# Recognizing a strand edge and an aromatic patch on a MEDS domain

An exposed β-strand edge offers backbone hydrogen bonds, but water satisfies these too. A partner must pair with the strand while also covering nearby nonpolar surface and accommodating the charges around it. This was the problem posed to a 77-residue minibinder by a MEDS domain-containing protein from an Acidobacteriota bacterium. All structures and outcomes here came from a structural model, and although plausible, they have not been tested by experiment.

Target sequence: MGEVRQFQICYEGELTVGVSHVMRKLGAEPNFDQSWTVFLPAGRHSAPLVRYIRSHISHEARILVACTQFTTARDFLLVRHSLTPNADYSELHDAVHRLGVVVHLPFESTFVIQSDDRTDVQTLGRALSELCPDEELMLTGISHDWSFCNSGMSRMFVAGDAEYAQFRAF

Starting binder: MKFVKFLEKMLEDYEEVFKEAFKEIEKNDAVEIVVFIFGIWFIFKAKNKEELIKKVEKLFKRKIKMFKERIEKFKKE

In silico complex, binder last:
């Protein structure tokens, strides 16, 4: 129990055979559109998992991996919604930016916000769902162990990497 | 050994949560439900109760199937 970790995996792009293959190899279970949950034995971390997944798809694949935080205390909140072609999510994005001190928007469908634990996540989720009524929505608390690559990035963003980021300020 | 038992407990919890969600949708003729499992809030919305049940059922049955396959694979190895 204390050694097992849960990760959320978010991918934005075409659902190719390569994507399906790597998720199956990981034993990842599907969530909403192009996201998965996986339980892994001890010793796994978000950054190596991003690299592993990209090695099976593309070095430009838009991938986020985040370790779920099971406790009531949470350092970040991961929000993921489905995508409808040609939909405009700017109102949703604006609302998300108003909620937290620091907001990361790795993909159109995926946000990571840093906020205190006073926010009622269920109430927040229902409010955000009103801004994307045709979309499926999931929210989860995540730890500092989350990483992502987007297209055009020269290197991976690693939230817990003190060498590059010095996360004292957030 | 320990990991397989963990997966079996998670499968049991998924099956229980699915049954509870189904009962709540039927009881309330719901068109929206929030399901919390393993730290994840899933928000489902639909035009009517029947479509809401289909959405929840689709997600949970796929998750249950994957857990069963993974558990069986570990027991073979």
């Amino acid at each position: 129990m204390g050694e097992v970790r849960q990760f959320q995996i978010c991918y934005e792009g075409e659902l190719t055979v390569g994507v399906s293959h790597v998720m199956r190899k990981l034993g990842a279970e599907p969530n909403f559109d192009q996201s998965w949950t996986v339980f892994l034995p001890a010793g796994r971390h978000s950054a190596p998992l991003v690299r592993y997944i990209r090695s099976h798809i593309s070095h430009e694949a838009r991938i986020l991996v985040a370790c779920t935080q099971f406790t009531t205390a949470r350092d970040f909140l991961l929000v993921r919604h489905s995508l409808t072609p040609n939909a405009d999510y700017s109102e949703l994005h604006d609302a998300v930016h108003r909620l937290g001190v620091v907001v990361h928007l790795p993909f159109e469908s995926t946000f990571v916000i840093q906020s205190d634990d006073r926010t009622d996540v269920q109430t927040l989720g229902r409010a955000l769902s009103e801004l994307c009524p045709d979309e499926e929505l999931m929210l989860t608390g995540i730890s500092h162990d989350w990483s992502f690559c987007n297209s055009g990035m020269s290197r991976m963003f690693v939230a817990g990497d003190a060498e590059y980021a010095q996360f004292r300020a957030f | 050994m320990k990991f397989v038992k963990f997966l079996e407990k998670m499968l049991e919890d998924y099956e229980e949560v699915f049954k509870e969600a189904f009962k709540e949708i039927e009881k309330n003729d719901a068109v929206e439900i929030v399901v919390f499992i393993f730290g994840i809030w899933f928000i489902f919305k639909a035009k009517n109760k029947e479509e809401l049940i289909k959405k929840v059922e689709k997600l949970f049955k796929r998750k249950i199937k994957m857990f069963k396959e993974r558990i069986e694979k570990f027991k073979k190895e």

In the starting complex, binder W41 and I43, on strand 2, paired with the backbone of target L139 and L137. Binder helix 1 covered target V4 and F39, while helix 2 lay along the target loop from G27 to F32, which contains the acidic E29. Each mutant was built on the best design so far, the baseline, and compared with it. Mutations always refer to the binder.

## 1. I40V+L59F

Predicted affinity increased with I40V+L59F. On strand 2, valine kept isoleucine's contact with target M138 and added T140; its compact, branched shape may suit this sheet surface. On helix 2, F59 touched target N31 but gave up leucine's contact with F32. Binder K45 also gained a hydrogen bond to the backbone of target C132. The contributions could not be separated, and both mutations entered the baseline.

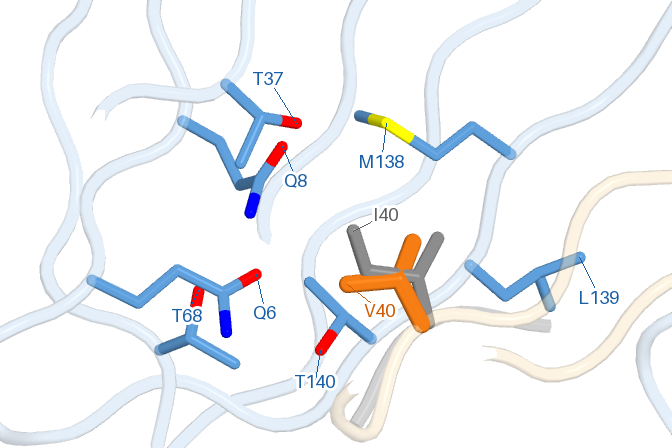
I40V beside target T37, M138 and T140, with the old side chain gray, the new one orange and target residues blue. The close-ups each come from a single predicted structure, whose polar contacts are dashed; only those that persist from model to model count as bonds in the text.

## 2. F38Q+F74L

F38Q+F74L was a better predicted binder. In the binder's loop, glutamine preserved both the backbone hydrogen bond to target Q6 and the contact with target F39. Position 74, on helix 2, had no steady contact with the target before or after. The contacts did not explain the gain. Both mutations were carried forward.

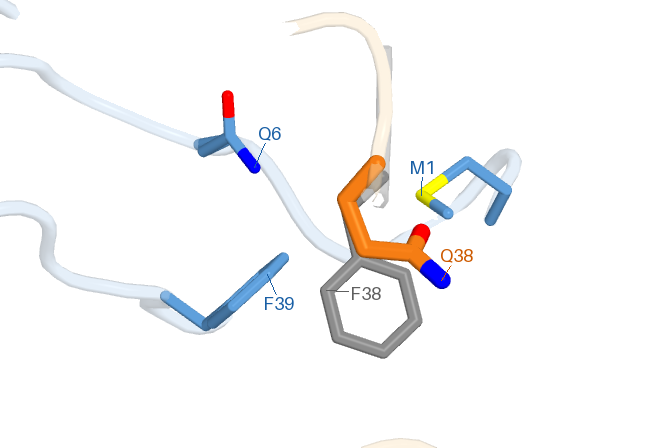
F38Q with target M1, Q6 and F39.

## 3. F42L+R62K+R70L

With F42L+R62K+R70L, predicted affinity fell sharply. Leucine at 42 on strand 2 still met target F32 and M138 but no longer N31, while K62 on helix 2 stayed against target P30. Further along that helix, R70 had touched target G27 and hydrogen-bonded to the F39 backbone. Leucine has no side-chain donor and kept neither contact, a plausible source of the loss.

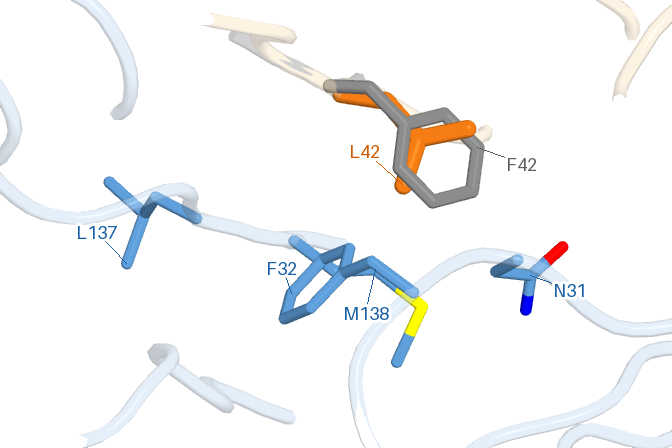
F42L among target N31, F32, L137 and M138.

## 4. F36L+K63P+E69D

F36L+K63P+E69D was predicted to be severely damaging. Binder K63 had formed a salt bridge with target E29 and a hydrogen bond to N31. Proline made neither and, lacking a backbone NH, may also have distorted helix 2. The shorter D69 lost a salt bridge to target R24, and L36 on strand 1 only grazed target Q122, where phenylalanine had rested.

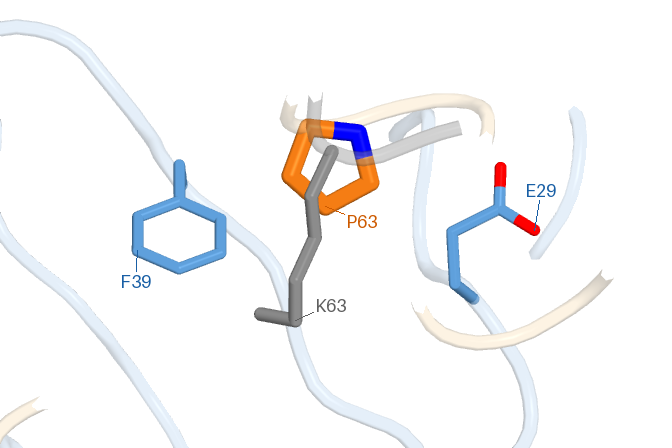
K63P near target E29 and F39, with the old binder laid onto the new pose.

## 5. F6L+Q38E+M66F

F6L+Q38E+M66F was far inferior by the score. On helix 1, L6 retained target V4 but lost F39. E38 kept the backbone bond to target Q6 while bringing a negative charge close to E29. F66 on helix 2 traded target R24 for A28 and P30, retaining G27 and E29. Lost aromatic packing and charge repulsion may have outweighed this broader contact.

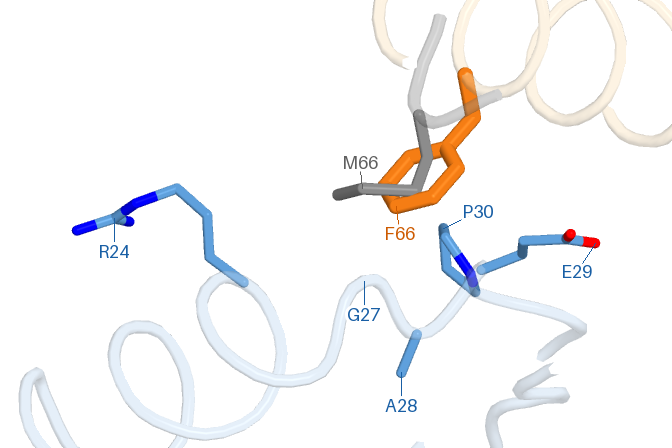
M66F against target R24, G27, A28, E29 and P30.

## 6. F3V+G39A+R70Y

F3V+G39A+R70Y was a much poorer predicted binder, and the model could not place it on the target with confidence. The mutations removed the helix 1 ring that covered target V4, F39, L40 and P41, the loop glycine whose backbone bonded to T140, and the arginine that bonded to the F39 backbone. Without a reliable structure, their effects could not be told apart.

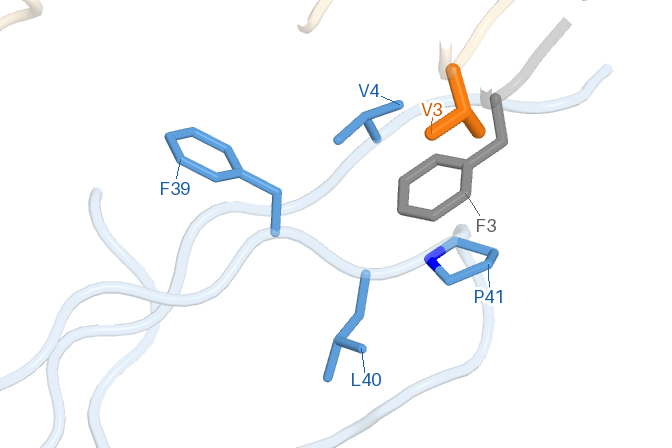
F3V with target V4, F39, L40 and P41.

## 7. F3L+F6L

Predicted affinity decreased steeply with F3L+F6L. L6 still reached target V4 and F39, but L3 merely brushed F39, whereas phenylalanine had spanned V4, F39, L40 and P41. Both mutations preserved hydrophobicity, which suggested that this patch also called for the size and flat face of an aromatic ring.

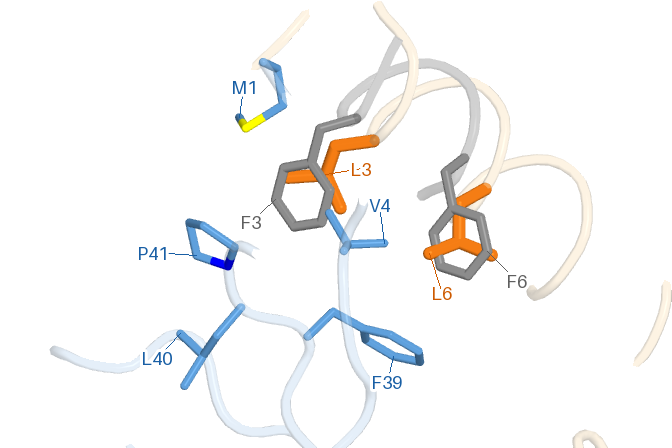
F3L and F6L beside target V4, F39, L40 and P41.

## 8. F42N+F59M

F42N+F59M was predicted to be harmful. Binder F42 had lain against target N31, F32 and M138, while the small, polar asparagine made only glancing contact with L137 and M138. M59 kept target N31 and added F32, but apparently could not make up for the nonpolar surface left uncovered.

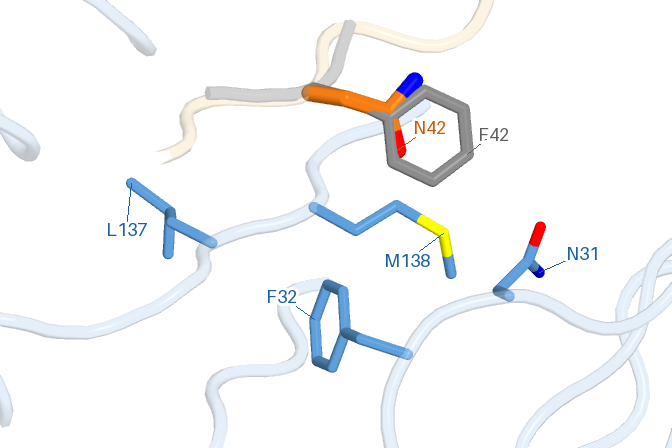
F42N with target N31, F32, L137 and M138.

## 9. F3L+F6L+Q38R

F3L+F6L+Q38R scored far below the baseline. R38 kept its backbone bond and lay against target Q6 and F70 as well as F39. L6 held its contacts, but L3 touched only target V4. As in mutant 7, the missing rings were the likely cause, and a wider loop contact did not rescue the design.

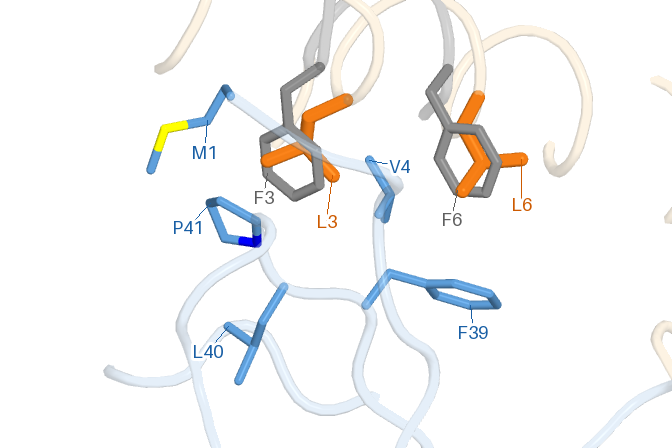
F3L and F6L near target M1, V4, F39, L40 and P41.

## 10. F44M+R70N

For F44M+R70N, predicted affinity decreased. Methionine on strand 2 preserved the contact with target E136. N70, however, scarcely reached target G27 and lost the hydrogen bond to the F39 backbone. Asparagine can donate hydrogen bonds, but it was probably too short to replace arginine here.

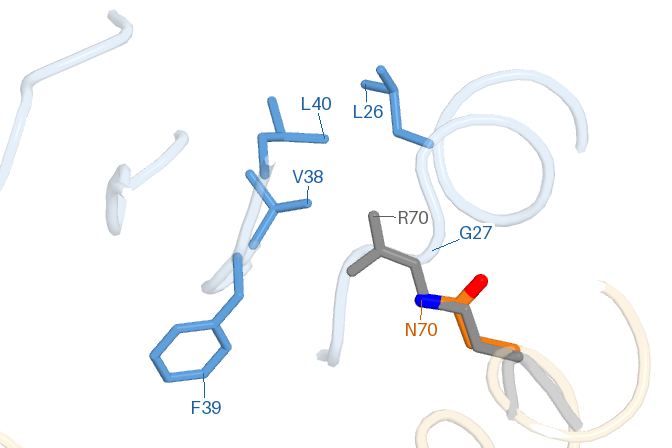
R70N near target G27, V38, F39 and L40.

## 11. F6L+Q38E+F59L

The model judged F6L+Q38E+F59L highly damaging. L6 shifted away from target F39 to touch M1, E3 and V4. E38 and L59 kept their predecessors' contacts, although binder W41 lost target G125 and L137. This mutant shared F6L+Q38E with mutant 5, casting suspicion on that pair without isolating either member.

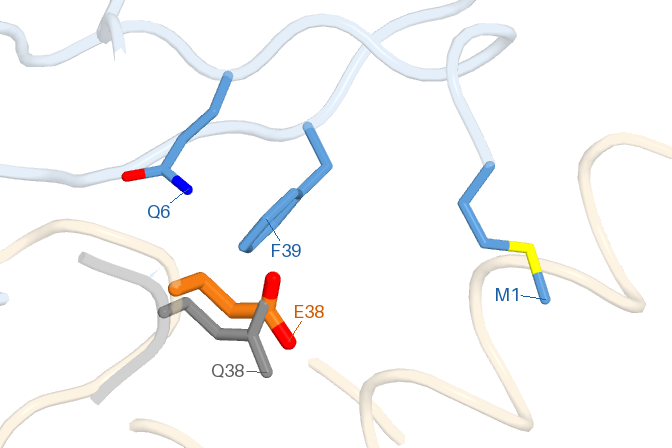
Q38E beside target M1, Q6 and F39.

## 12. L7T+F67E

L7T+F67E was predicted to be tolerated, with little change either way. T7 on helix 1 lost a marginal contact with target F39. E67 on helix 2 also lost F39 and placed its charge near target E29, while binder K2 gained a salt bridge to target E3. Either that bridge compensated or these positions contributed little. The baseline was retained.

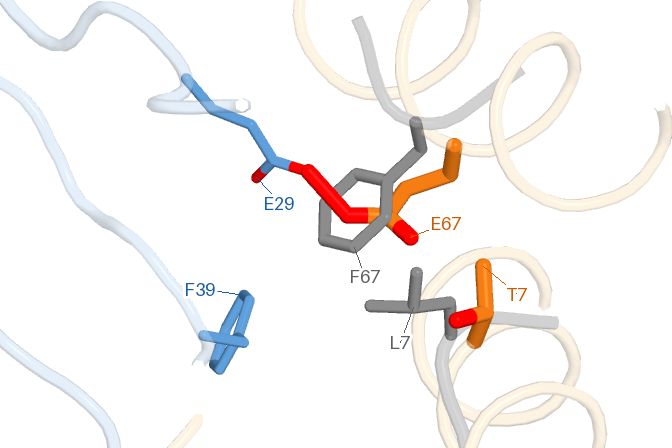
F67E and L7T with target E29 and F39.

## 13. Y14F+Q38F+R62E

Y14F+Q38F+R62E scored about level with the baseline and was not adopted. Removing the hydroxyl at position 14 on helix 1 abolished its hydrogen bond to target E29. F38 kept the contacts with target Q6 and F39, and E62 still touched P30 despite the reversed charge. The Y14 bond, also lost in several poorer mutants, therefore appeared dispensable.

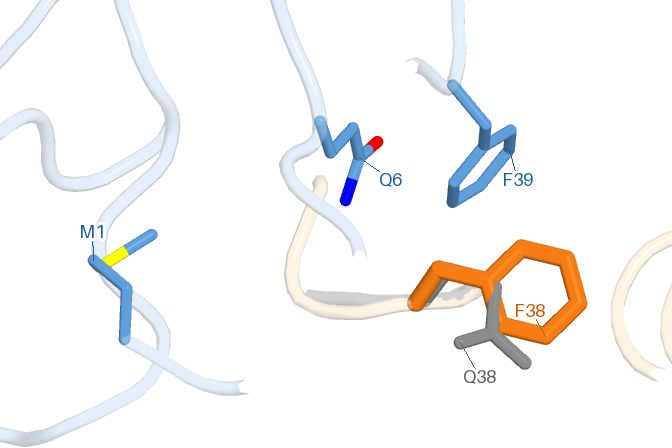
Q38F near target M1, Q6 and F39.

## 14. V40I+R70K

V40I+R70K was a far poorer predicted binder. Isoleucine added target Q8 to the contacts with M138 and T140. Lysine kept the positive charge but exchanged the bond to the target F39 backbone for one to the G27 backbone and a salt bridge with E29. Binder F3 also lost target L40 and P41. Arginine's particular geometry may have mattered more than its charge, though V40I also reversed part of an earlier gain.

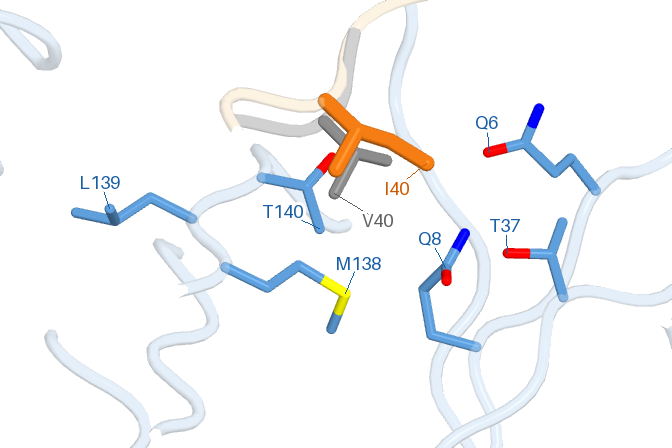
V40I among target Q8, T37, M138 and T140.

## 15. F42Y+F67Y

F42Y+F67Y was inferior by the score. Both rings kept their contacts, and the new hydroxyls formed hydrogen bonds, Y42 with target N31 and Y67 with E29. Binder F3, meanwhile, lost target L40 and P41. The added bonds may not have repaid the cost of stripping water from the hydroxyls and of that lost packing.

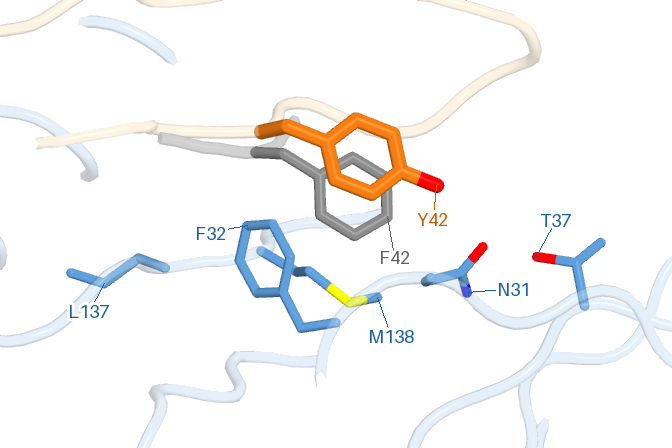
F42Y with target N31, F32, T37 and M138.

## 16. Y14L+F67L

Y14L+F67L was predicted to be harmless but offered no gain, so the baseline stood. L14 lost the bond to target E29. L67 kept E29 but lost F39, against which binder L7 now settled. Together with mutants 12 and 13, this suggested that neither position required a ring.

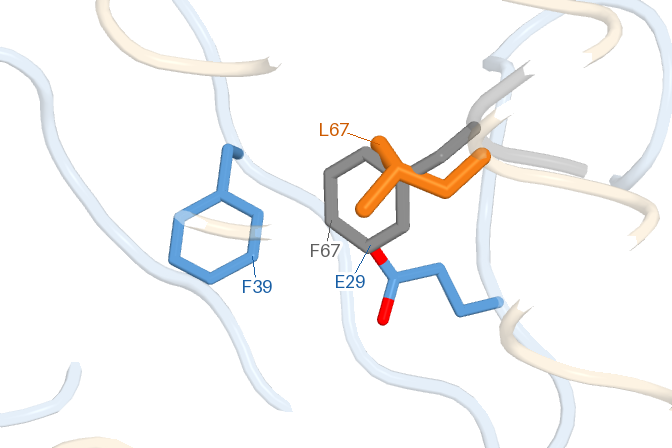
F67L beside target E29 and F39.

## 17. M10K+F59T

Predicted affinity dropped greatly with M10K+F59T. K10 on helix 1 still touched target F39 but brought a charge to a nonpolar patch. T59 lost target N31 and only skimmed P30. Either partial burial of the lysine or the loss of bulk at 59 could have been responsible.

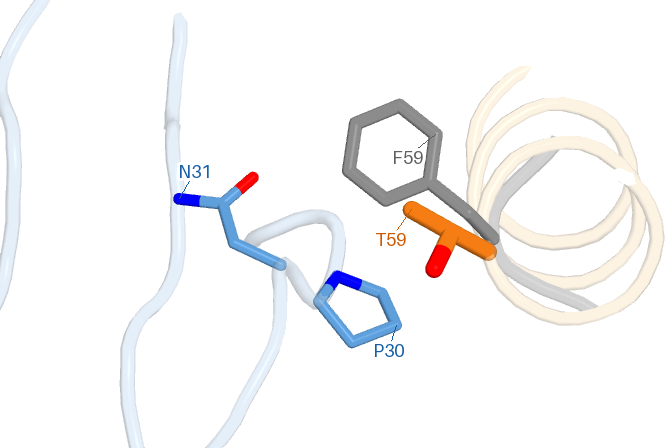
F59T near target P30 and N31.

## 18. R62M+M66A+F67L

R62M+M66A+F67L was predicted to be advantageous. M62 kept the contact with target P30, a nonpolar ring suited to an uncharged neighbor. Methionine at 66 had met target R24, G27 and E29, whereas alanine only grazed A28, E29 and P30. L67 lost target F39 and nearly lost E29, while binder L7 gained F39 and Y14 rested against E29.

Less bulk on helix 2 may have let the surfaces settle together. F67L had been part of a neutral pair in mutant 16, pointing tentatively to the other two mutations or to the combination. All three were kept.

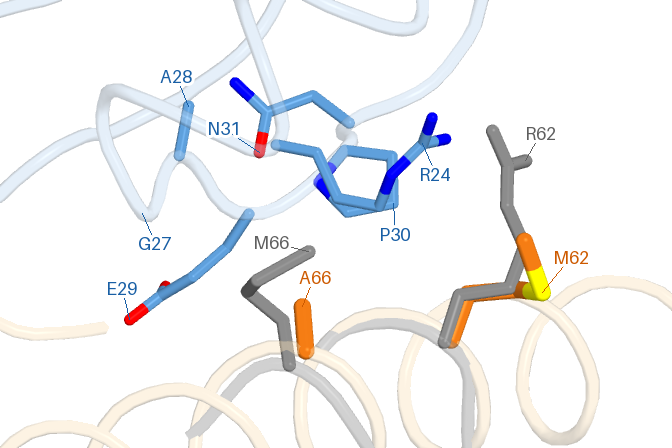
M66A and R62M along target R24, G27, A28, E29, P30 and N31.

## What the target asked of a binder

Mutant 18 was the best design overall, a far better predicted binder than the starting sequence, with a confidently modelled interface. It carried F38Q, I40V, L59F, R62M, M66A, F67L and F74L.

Final binder: MKFVKFLEKMLEDYEEVFKEAFKEIEKNDAVEIVVFIQGVWFIFKAKNKEELIKKVEKFFKMKIKALKERIEKLKKE

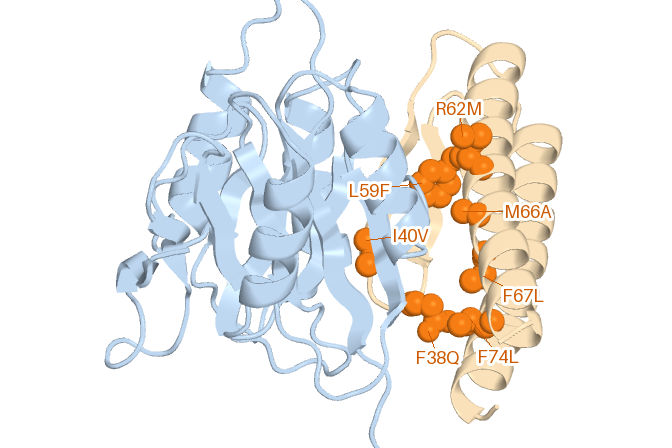
The final complex, with the target pale blue, the binder pale orange and the side chains that differ from the start shown as orange spheres.

Because mutations always came in groups, the preferences at individual positions remained inferences. The predictions favored a nonpolar strand paired with the target's edge: binder W41 and I43, never varied, bonded to target L139 and L137, with V40 against M138 and T140 and F42 over N31, F32 and M138. On helix 1 they favored phenylalanines at 3 and 6 and an uncharged methionine at 10, covering the patch around target F39.

On helix 2, the model favored arginine at 70 to reach the target F39 backbone, lysine at 63 to meet E29 and N31, and phenylalanine at 59 against N31. Binder positions 14, 62 and 67 were more permissive, and alanine sufficed at 66.

The changes to avoid, on these predictions, were shrinking the rings at binder positions 3, 6, 42 and 59, making 42 more polar, replacing R70 even with lysine, and introducing proline at 63 or charge at 10 or 38. Extra hydrogen bonds and salt bridges did not make up for disturbing this arrangement.